Tuning a minibinder against a PilZ domain protein

The target is a PilZ domain-containing protein from Pseudomonadota bacteria, and the sequence shown may be a single domain of it. Its site combines beta strands rich in hydrophobic side chains with neighbouring loops that offer hydrogen-bonding groups.

Target sequence: MKDTHRIEPREQVTLSLQLIGGGSGVIRDISASGLYFETDSEQQVGSLIDFEIELDTPGGPMKFKAQGQIVRIEPQGGRAGVGVKLLASRLVPVE

Starting binder, a helical miniprotein of 63 residues: SPIKDELKSLRSLYERVKEELRRARRREKGGEKEKDEETGRLEVLIFLLEHLIEQLEKEAEED

This is the structural model for those sequences.
């Protein structure tokens, strides 16, 4: 039972993602296709999105800035679950 | 040299995060509770660092 990575709820992941065009999401998991997050914002497969994630690291607070392409959308109880393939990205210190 | 310095820093951070993840997983393996919030964040961070390192390695190899 200890190695379940599909069925178990993932409500304990609270890492937020900020969309540059407006809106936000909550990162739920990582997959072979990239990041998976839930959002109230409308999204379309094939679209490019720019986003930021603030990360606590052993080296201090950092900001992950990236562009990704949406490759999958799933309905999630009135929200969209979105799979994103990472393209260009950078990691910078939070100022 | 700046690209190689950045790679060295990212690889060092990556190794530190991997060690933290191993420690977090040992706590879960001890059966104390369900998956910790910290473990999930560390797993995302590992994924992001792997992506960044791969990206810079390709840039350093151009031409």
């Amino acid at each position: 039972m200890k190695d379940t990575h599909r069925i178990e709820p993932r409500e304990q992941v609270t890492l937020s993602l900020q969309l540059i065009g407006g809106g936000s999401g909550v990162i739920r998991d990582i997959s072979a296709s990239g990041l998976y997050f839930e959002t109230d914002s409308e999204q379309q497969v094939g679209s490019l999105i720019d986003f930021e994630i603030e990360l606590d690291t052993p080296g201090g607070p950092m900001k992950f800035k990236a562009q990704g392409q949406i490759v999958r959308i799933e309905p999630q109880g009135g929200r969209a679950g979105v799979g994103v393939k990472l393209l260009a990205s950078r990691l910078v210190p939070v100022e | 040299s700046p690209i190689k310095d950045e790679l060295k820093s990212l690889r060092s951070l990556y190794e530190r995060v991997k060690e933290e993840l191993r420690r977090a997983r040992r706590r879960e393996k001890g059966g104390e509770k369900e998956k910790d919030e910290e473990t999930g964040r560390l797993e995302v961070l590992i994924f992001l660092l792997e992506h960044l390192i791969e990206q810079l390695e390709k840039e350093a190899e151009e031409d």

At the outset, the binder's first helix lies against the target loop carrying Thr57 and Pro58, while its second crosses the strands bearing target Leu15, Ile30, Phe64 and Leu86. All structures and binding effects described here are computed, and none has been measured.

Every mutation is in the binder. Each mutant is built from and compared with the working design, meaning the best so far, and its mutations are carried forward only if it is predicted to bind better.

Could Asp36Ser + Glu37Thr weaken the interaction with the target? Asp36, in the binder's loop, grazes target Gln12, and Glu37, on the second helix, hydrogen bonds to target Thr14.

Prediction: Unlikely; it should stay similar, so the starting design remains. Ser36 has no lasting contact and Thr37 only brushes target Thr14, suggesting that the lost hydrogen bond is worth little here.

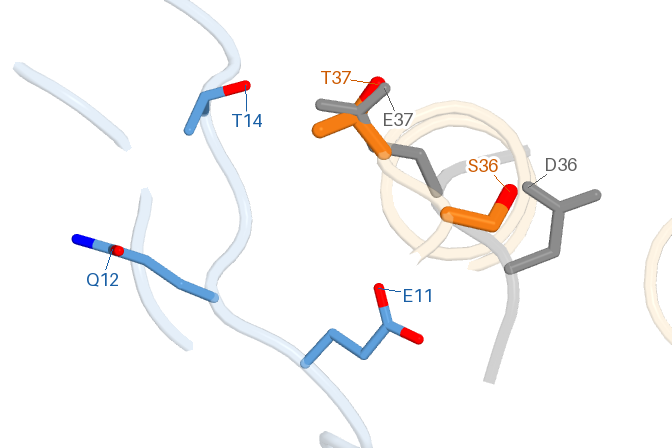
Asp36Ser + Glu37Thr, with old side chains in gray, new ones in orange, and target Glu11, Gln12 and Thr14 in blue. In every panel, a dashed line is a polar contact in that particular model; some don't hold up in repeat predictions, and the text doesn't count them.

True or false: Glu37Thr + Phe47Met changes binding very little. Glu37 bonds to target Thr14, while Phe47, midway along the second helix, rests against target Ile30, Gly34, Leu35 and Leu86.

Prediction: False; binding deteriorates. Met47 reaches only target Ile30 and Ser31, the binder shifts, and its His51 loses a hydrogen bond to the backbone of target Leu87. Since Thr37 is tolerated in the previous mutant, losing the broad aromatic ring is the likelier cause.

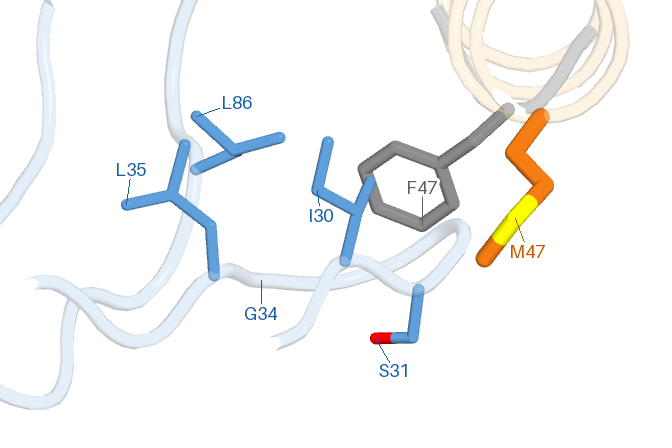
Phe47Met beside target Ile30, Ser31, Gly34, Leu35 and Leu86.

Does Leu13Val + Val44Lys + Phe47Trp reduce binding? Leu13, on the first helix, touches target Thr57 and Pro58. On the second, Val44 meets target Leu15 and Phe47 covers the patch around target Ile30.

Prediction: Yes, it reduces it sharply. No reliable bound arrangement emerges, so new contacts cannot be read. A shorter side chain at the loop, a charge beside a leucine and a bulkier ring could each contribute.

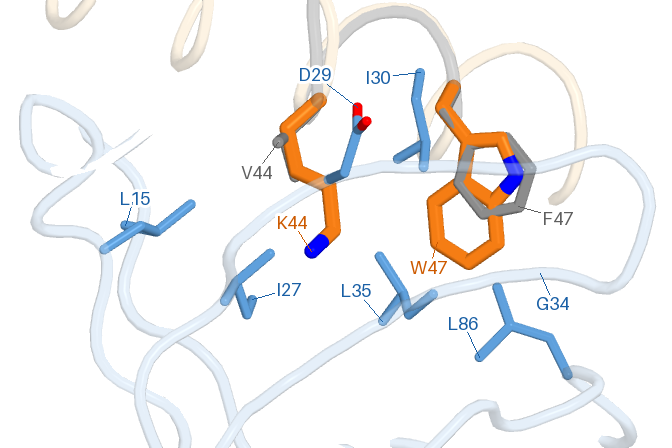
Val44Lys and Phe47Trp, laid onto the earlier pose, near target Leu15, Ile27, Asp29 and Ile30.

Does Glu37Arg + Leu48Val + His51Leu give better affinity than the working design has? Glu37 bonds to target Thr14, and Leu48 contacts target Leu55 and Phe64. A turn further along the binder's helix, His51 leans on target Leu86 and hydrogen bonds to target Ser89 and the Leu87 backbone.

Prediction: No, far poorer affinity. The binder cannot be placed with confidence. Trimming a central hydrophobic side chain while removing the histidine's hydrogen bonds may leave too little to position this particular sequence.

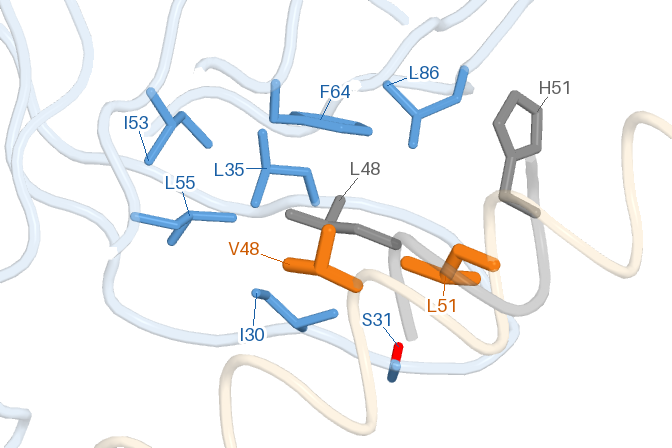
Leu48Val and His51Leu with target Ile30, Leu55, Phe64 and Leu86.

Could Pro2Glu + Gly40Lys + Glu54His + Gln55Tyr weaken the interaction? Binder Pro2 and Glu54 have no stable partners on the target. On the second helix, Gly40 skims target Val13 and Gln55 hydrogen bonds to the backbone of target Ser89.

Prediction: Unlikely; it should strengthen it, and this becomes the working design. Lys40 lies against target Val13 and Tyr55 against target Ala88, although binder Leu52 leaves target Phe64. Binder Glu2 and His54 make no lasting contact, so added packing toward both ends of the second helix is a plausible explanation.

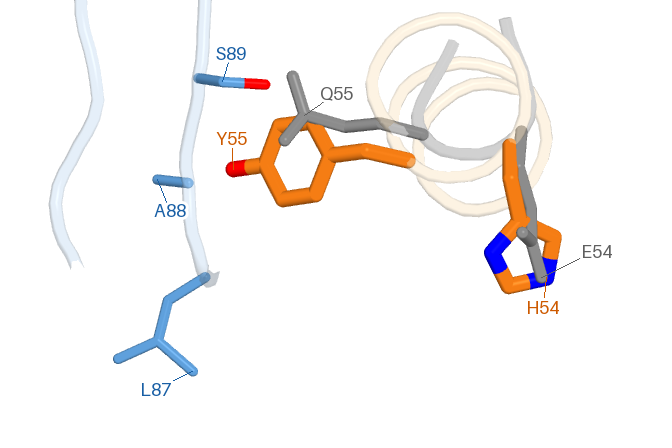
Glu54His and Gln55Tyr near target Leu87, Ala88 and Ser89.

True or false: compared with the working design, Glu37Arg + Phe47Trp + Leu49Ala + Tyr55Arg changes binding very little. Glu37 now only brushes target Gln12 and Thr14, as Leu49 does target Leu91. Phe47 contacts target Ile30, Gly34 and Leu86, and Tyr55 contacts target Ala88.

Prediction: False; binding deteriorates severely. There is no dependable pose to inspect. Altering both aromatic contacts may be responsible, but the mutations cannot be judged separately.

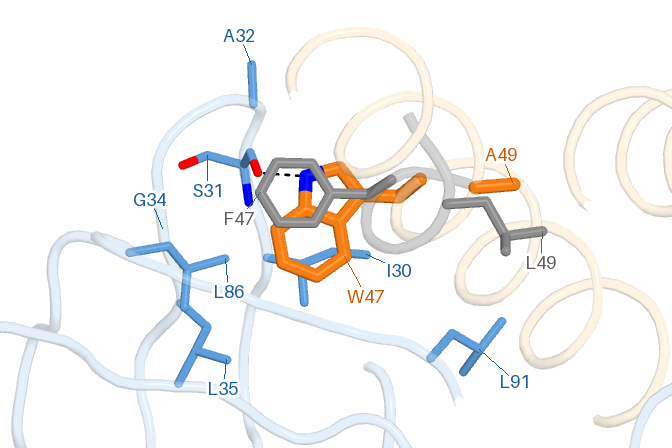
Phe47Trp and Leu49Ala with target Ile30, Gly34, Leu86 and Leu91.

Does Val17Thr + Leu52His reduce binding? Val17, on the first helix, touches target Pro58. Leu52, on the second, lies along target Ser89, Arg90 and Leu91.

Prediction: No, it increases it, and both mutations join the working design. His52 stays against target Ser89 and Arg90 and adds hydrogen bonds to that serine's side chain and backbone, while Thr17 only grazes target Pro58. Histidine probably suits this polar stretch of strand because it can both pack and hydrogen bond, though it is not tested alone.

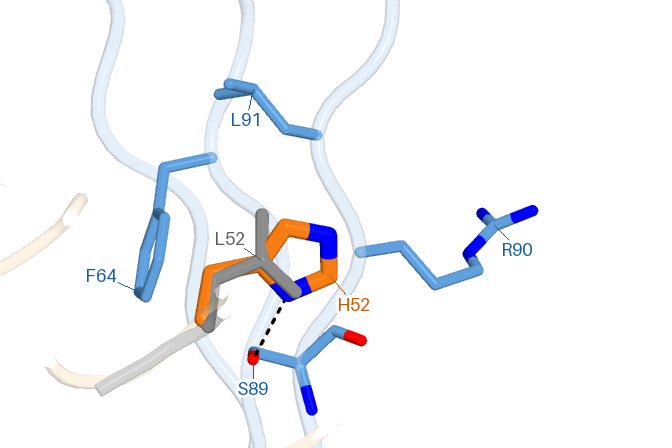
Leu52His beside target Phe64, Ser89, Arg90 and Leu91.

Does Val44Asp + Phe47Ala give better affinity than the working design has? Val44 sits against target Leu15, and Phe47 against target Ile30, Gly34 and Leu86.

Prediction: No, poorer affinity. In a shifted pose, Asp44 contacts target Val13 and Leu15 and bonds to the target's Thr14 backbone. Ala47 meets only target Glu11, and binder His51 loses its hold on target Leu87. The new hydrogen bond seemingly cannot repay the missing ring.

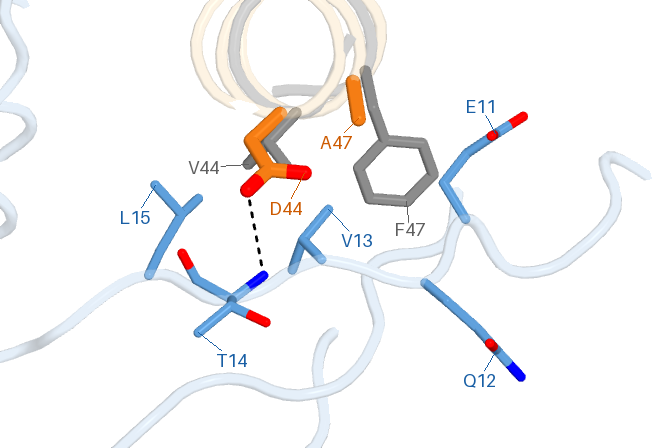
Val44Asp + Phe47Ala along target Glu11 to Leu15, with the old binder laid onto the new pose.

Could Arg16Lys + Val44Asp + Phe47Ala weaken the interaction? Arg16, on the first helix, rests on target Pro58, Val44 on target Leu15, and Phe47 on the patch around target Ile30.

Prediction: Yes, it likely weakens it. Lys16 keeps the proline contact, and Asp44 and Ala47 behave as in the previous mutant. The shifted binder gains a salt bridge from its Arg41 to target Asp56, apparently also too little to replace the aromatic packing.

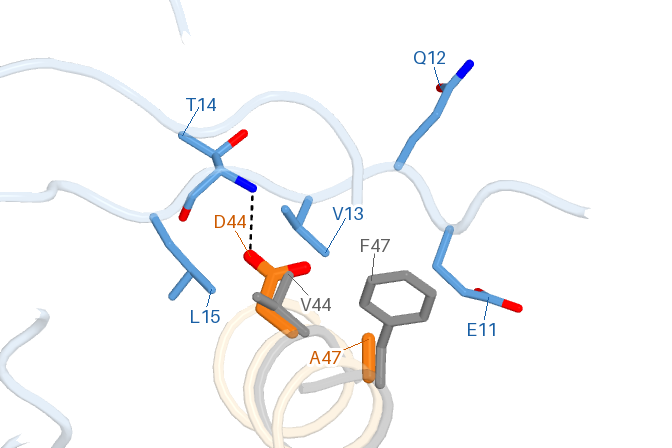
Val44Asp and Phe47Ala near target Glu11, Val13, Thr14 and Leu15, with the old binder overlaid on the new pose.

True or false: Leu48Val + His51Leu changes binding very little. Leu48 now contacts target Ile53, Leu55 and Phe64. His51 touches target Leu86 and Leu87 and hydrogen bonds to the target's Leu87 backbone and Ser89.

Prediction: False; binding deteriorates greatly. Val48 keeps the same partners, but Leu51 moves to target Ile30, Phe64 and Leu86. As the pose shifts, binder Leu13 leaves target Thr57 and binder Arg16 leaves target Pro58. Here the new hydrophobic contacts may not offset the lost hydrogen bonds and a looser first helix.

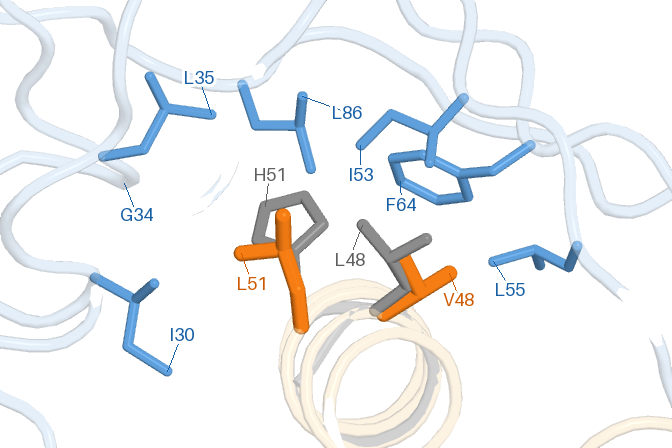
Leu48Val + His51Leu among target Ile30, Ile53, Leu55, Phe64 and Leu86, with the old binder laid onto the new pose.

Does Arg16Lys + Glu37Arg + Phe47Ala + Leu48Val reduce binding? Arg16 touches target Pro58 and Glu37 bonds to target Thr14, while Phe47 and Leu48 cover the target's hydrophobic centre, including Ile30, Ile53 and Phe64.

Prediction: Yes, by a wide margin. Lys16 stays on target Pro58 and Arg37 meets target Val13, but Ala47 retains only target Ile30 and Val48 loses target Ile53. Binder His52 also loses its backbone bond to target Ser89. Shrinking adjacent central side chains probably leaves the interface underfilled.

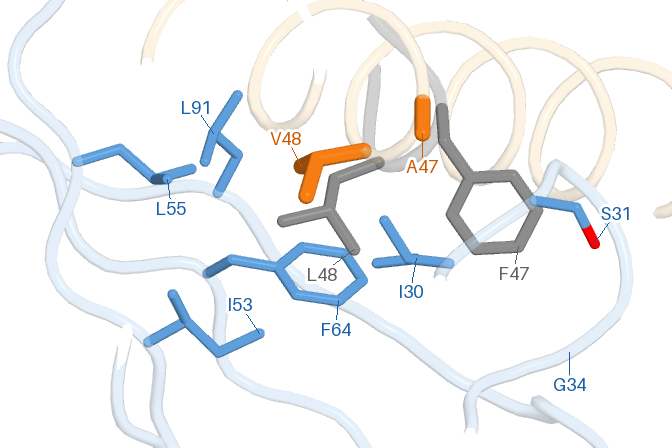
Phe47Ala and Leu48Val with target Ile30, Gly34, Ile53, Leu55 and Phe64.

Does Arg16Lys + Leu48Val + His51Leu give better affinity than the working design has? Arg16 contacts target Pro58, Leu48 the cluster around target Phe64, and His51 the target strand from Leu86 to Ser89.

Prediction: No, much poorer affinity. Lys16 has no lasting contact, Val48 touches target Leu55 and Phe64, and Leu51 touches target Ala32, Phe64 and Leu86. The pose shifts and binder Leu13 again leaves target Thr57, so lysine appears to do nothing to rescue the other two mutations.

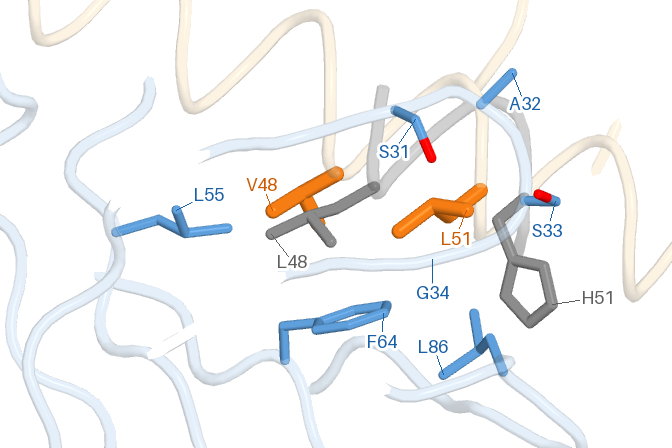
Leu48Val and His51Leu near target Ala32, Leu55, Phe64 and Leu86, with the old binder overlaid on the new pose.

Could Leu13Glu + Arg16Leu + Glu34Lys + Glu43Arg weaken the interaction? Leu13 contacts target Thr57 and shares target Pro58 with Arg16. Glu34, in the binder's loop, has no stable partner, and Glu43, on the second helix, skims target Ile30.

Prediction: Yes, it likely weakens it. Glu13 and Leu16 both touch target Pro58, Glu13 bonds to the backbone of target Gly59, and Arg43 forms a salt bridge with target Asp29. Lys34 stays free. Polar gains must compete with water, and may be outweighed as binder positions 13 and 48 lose target Thr57 and Ile53, respectively.

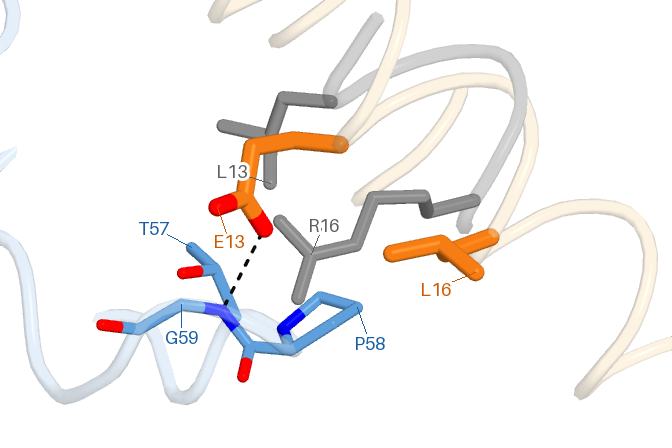
Leu13Glu and Arg16Leu beside target Thr57, Pro58 and Gly59.

True or false: Glu34Val + Glu43Asp + Phe47Trp changes binding very little. Glu34 is free of the target, Glu43 brushes target Ile30, and Phe47 contacts target Ile30, Gly34 and Leu86.

Prediction: False; binding deteriorates sharply. Val34 and Asp43 remain marginal, whereas Trp47 adds target Ser31 and Leu35, bonding to that serine's backbone. Yet binder Leu13, Leu48 and His51 all lose interactions. The larger ring may gain its contacts by disturbing the fit elsewhere.

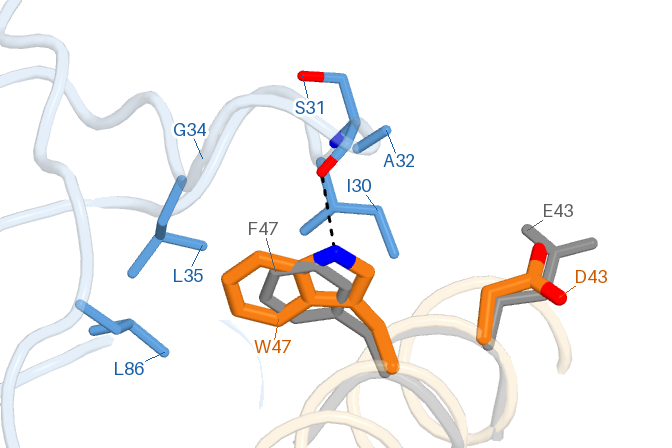
Glu43Asp and Phe47Trp with target Ile30, Ser31, Gly34, Leu35 and Leu86.

Does Lys18Arg + His52Phe reduce binding? Lys18, on the first helix, makes no lasting contact. His52 lies against target Ser89 and Arg90 and hydrogen bonds to the serine.

Prediction: Yes, drastically, and no trustworthy bound structure results. Phenylalanine is larger than histidine and its ring cannot form those hydrogen bonds, making it a likelier cause than the conservative change away from the interface.

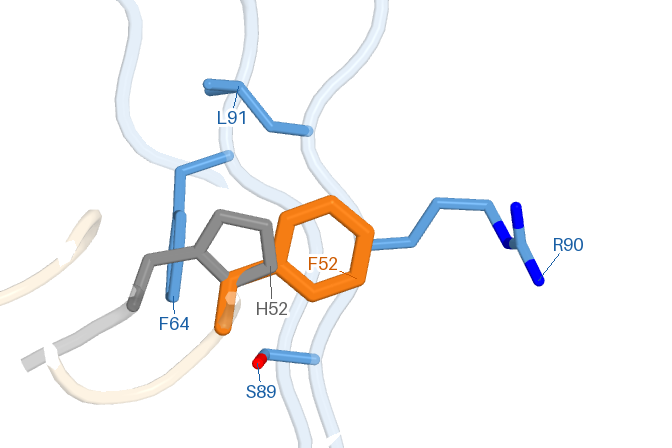
His52Phe near target Phe64, Ser89, Arg90 and Leu91.

Does Val44Asp + Leu48Val + His51Leu give better affinity than the working design has? Val44 contacts target Leu15, Leu48 contacts target Ile53, Leu55 and Phe64, and His51 holds target Leu86, Leu87 and Ser89.

Prediction: Yes, better affinity, making this the working design. The binder shifts, placing Asp44 against target Val13 and Leu15, Val48 against target Leu55 and Phe64, and Leu51 among target Ile30, Ser33, Phe64 and Leu86. Binder His52 gains target Phe64 and binder His54 gains target Ala32, while binder Phe47 leaves target Gly34 and Leu86.

Leu48Val + His51Leu alone is predicted to be far worse on the same background, so Val44Asp makes the difference in this combination. It may help the helix settle into its new position, although the contacts do not clearly explain so large a reversal.

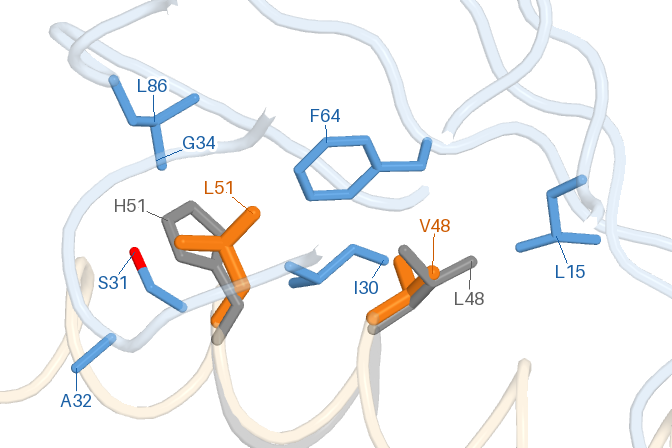
Leu48Val and His51Leu among target Leu15, Ile30, Ala32, Phe64 and Leu86, with the old binder laid onto the new pose.

Could Leu13Phe + Lys40Phe + Phe47Tyr + His54Glu weaken the interaction? Leu13 touches target Thr57 and Pro58, and Lys40 now contacts target Thr14 and bonds to the target's Gln12 backbone. Phe47 rests on target Val13 and Ile30, and His54 on target Ala32.

Prediction: Yes, it likely weakens it. Phe13 trades target Pro58 for Met62, Phe40 meets target Arg10 without a hydrogen bond, Tyr47 keeps only target Ile30, and Glu54 stays on target Ala32. Several small losses probably add up.

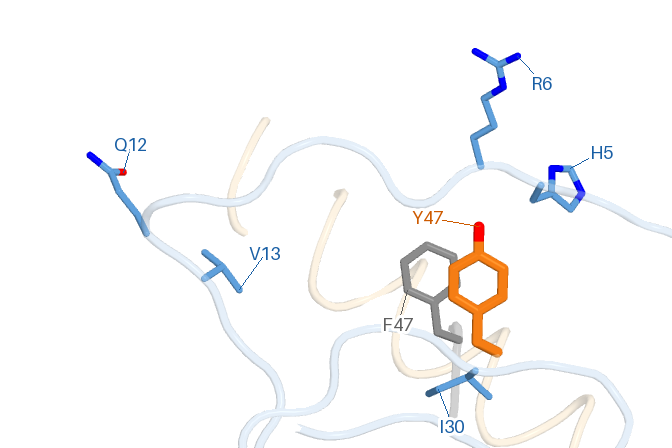
Phe47Tyr with target His5, Arg6, Gln12, Val13 and Ile30.

True or false: Leu10Phe + Leu13Gln + Glu20Leu + Arg41Tyr changes binding very little. On the first helix, Leu10 grazes target Leu91, Leu13 touches target Thr57 and Pro58, and Glu20 also meets that proline. On the second, Arg41 lies against target Asp56 and bonds to its backbone.

Prediction: False; binding deteriorates severely, and the binder's placement is uncertain. Three of the mutations alter contacts with target Asp56 to Pro58, which may release that whole side of the interface.

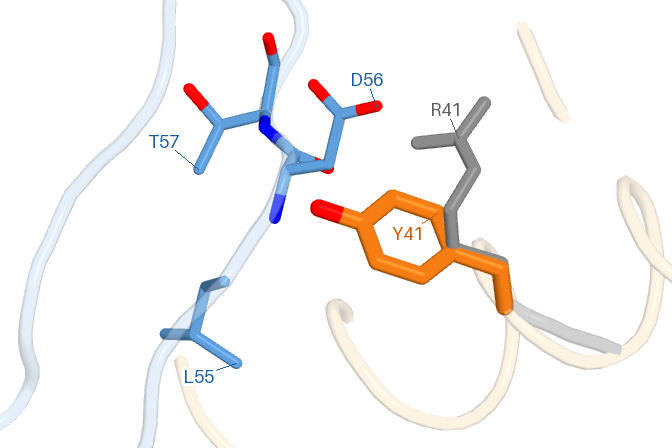
Arg41Tyr, laid onto the earlier pose, beside target Leu55, Asp56 and Thr57.

Does Leu45Phe + Leu51Ile + Tyr55Arg reduce binding? Along the second helix, Leu45 contacts target Leu55 and Thr57, Leu51 sits among target Ile30, Ser33, Phe64 and Leu86, and Tyr55 spans target Leu86 to Ser89.

Prediction: Yes, it reduces it. Phe45 adds target Pro58, Met62 and Leu91, and Arg55 adds hydrogen bonds to target Leu87 and Ser89. However, Ile51 retains only target Ile30, and in the shifted pose binder Leu13 leaves the target loop while binder Arg41 loses its backbone bond. These losses seem to outweigh the gains.

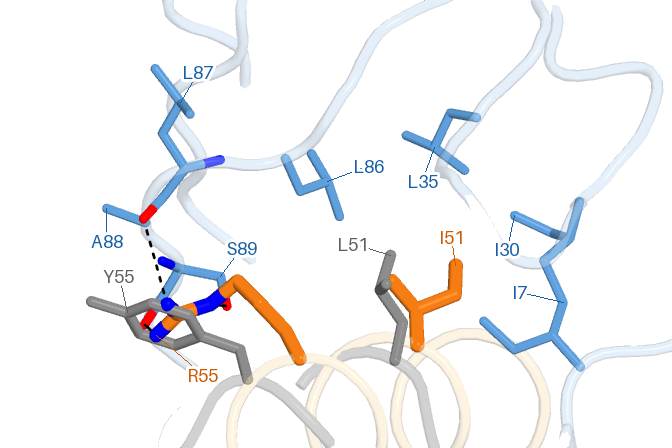
Leu51Ile and Tyr55Arg near target Ile30 and Leu86 to Ser89.

The best design overall carries Pro2Glu + Val17Thr + Gly40Lys + Val44Asp + Leu48Val + His51Leu + Leu52His + Glu54His + Gln55Tyr. It is predicted to bind far better than the starting design, with a confidently modelled interface.

Final sequence: SEIKDELKSLRSLYERTKEELRRARRREKGGEKEKDEETKRLEDLIFVLELHIHYLEKEAEED

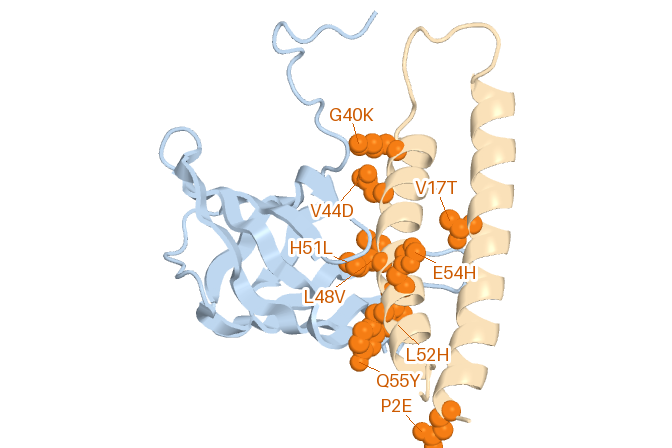
The whole final complex, with the target in pale blue, the binder in pale orange and side chains that differ from the start as orange spheres.

Against this target, the predictions favor a second helix with a closely fitted hydrophobic middle. Binder Leu45, Phe47, Val48 and Leu51 together cover target Val13, Ile30, Leu55, Phe64 and Leu86. Binder Val48 and Leu51 are favored only alongside Asp44, so the three are best treated as a set.

Around that centre, the predictions favor side chains that both pack and hydrogen bond: long ones at binder Lys40 and Arg41 to reach the backbone of target Gln12 and Asp56, and binder His52 for target Ser89. The ring of binder Tyr55 covers the strand around target Ala88, and binder His54 meets target Ala32. From the first helix, aliphatic Leu13, supported by Arg16 and Glu20, holds the loop at target Pro58.

The predictions argue against replacing binder Phe47 or Leu13, or putting phenylalanine at position 52, though each of these changes is seen only with other mutations. They also discourage gaining contacts at one residue at the cost of the fit along the rest of the two helices.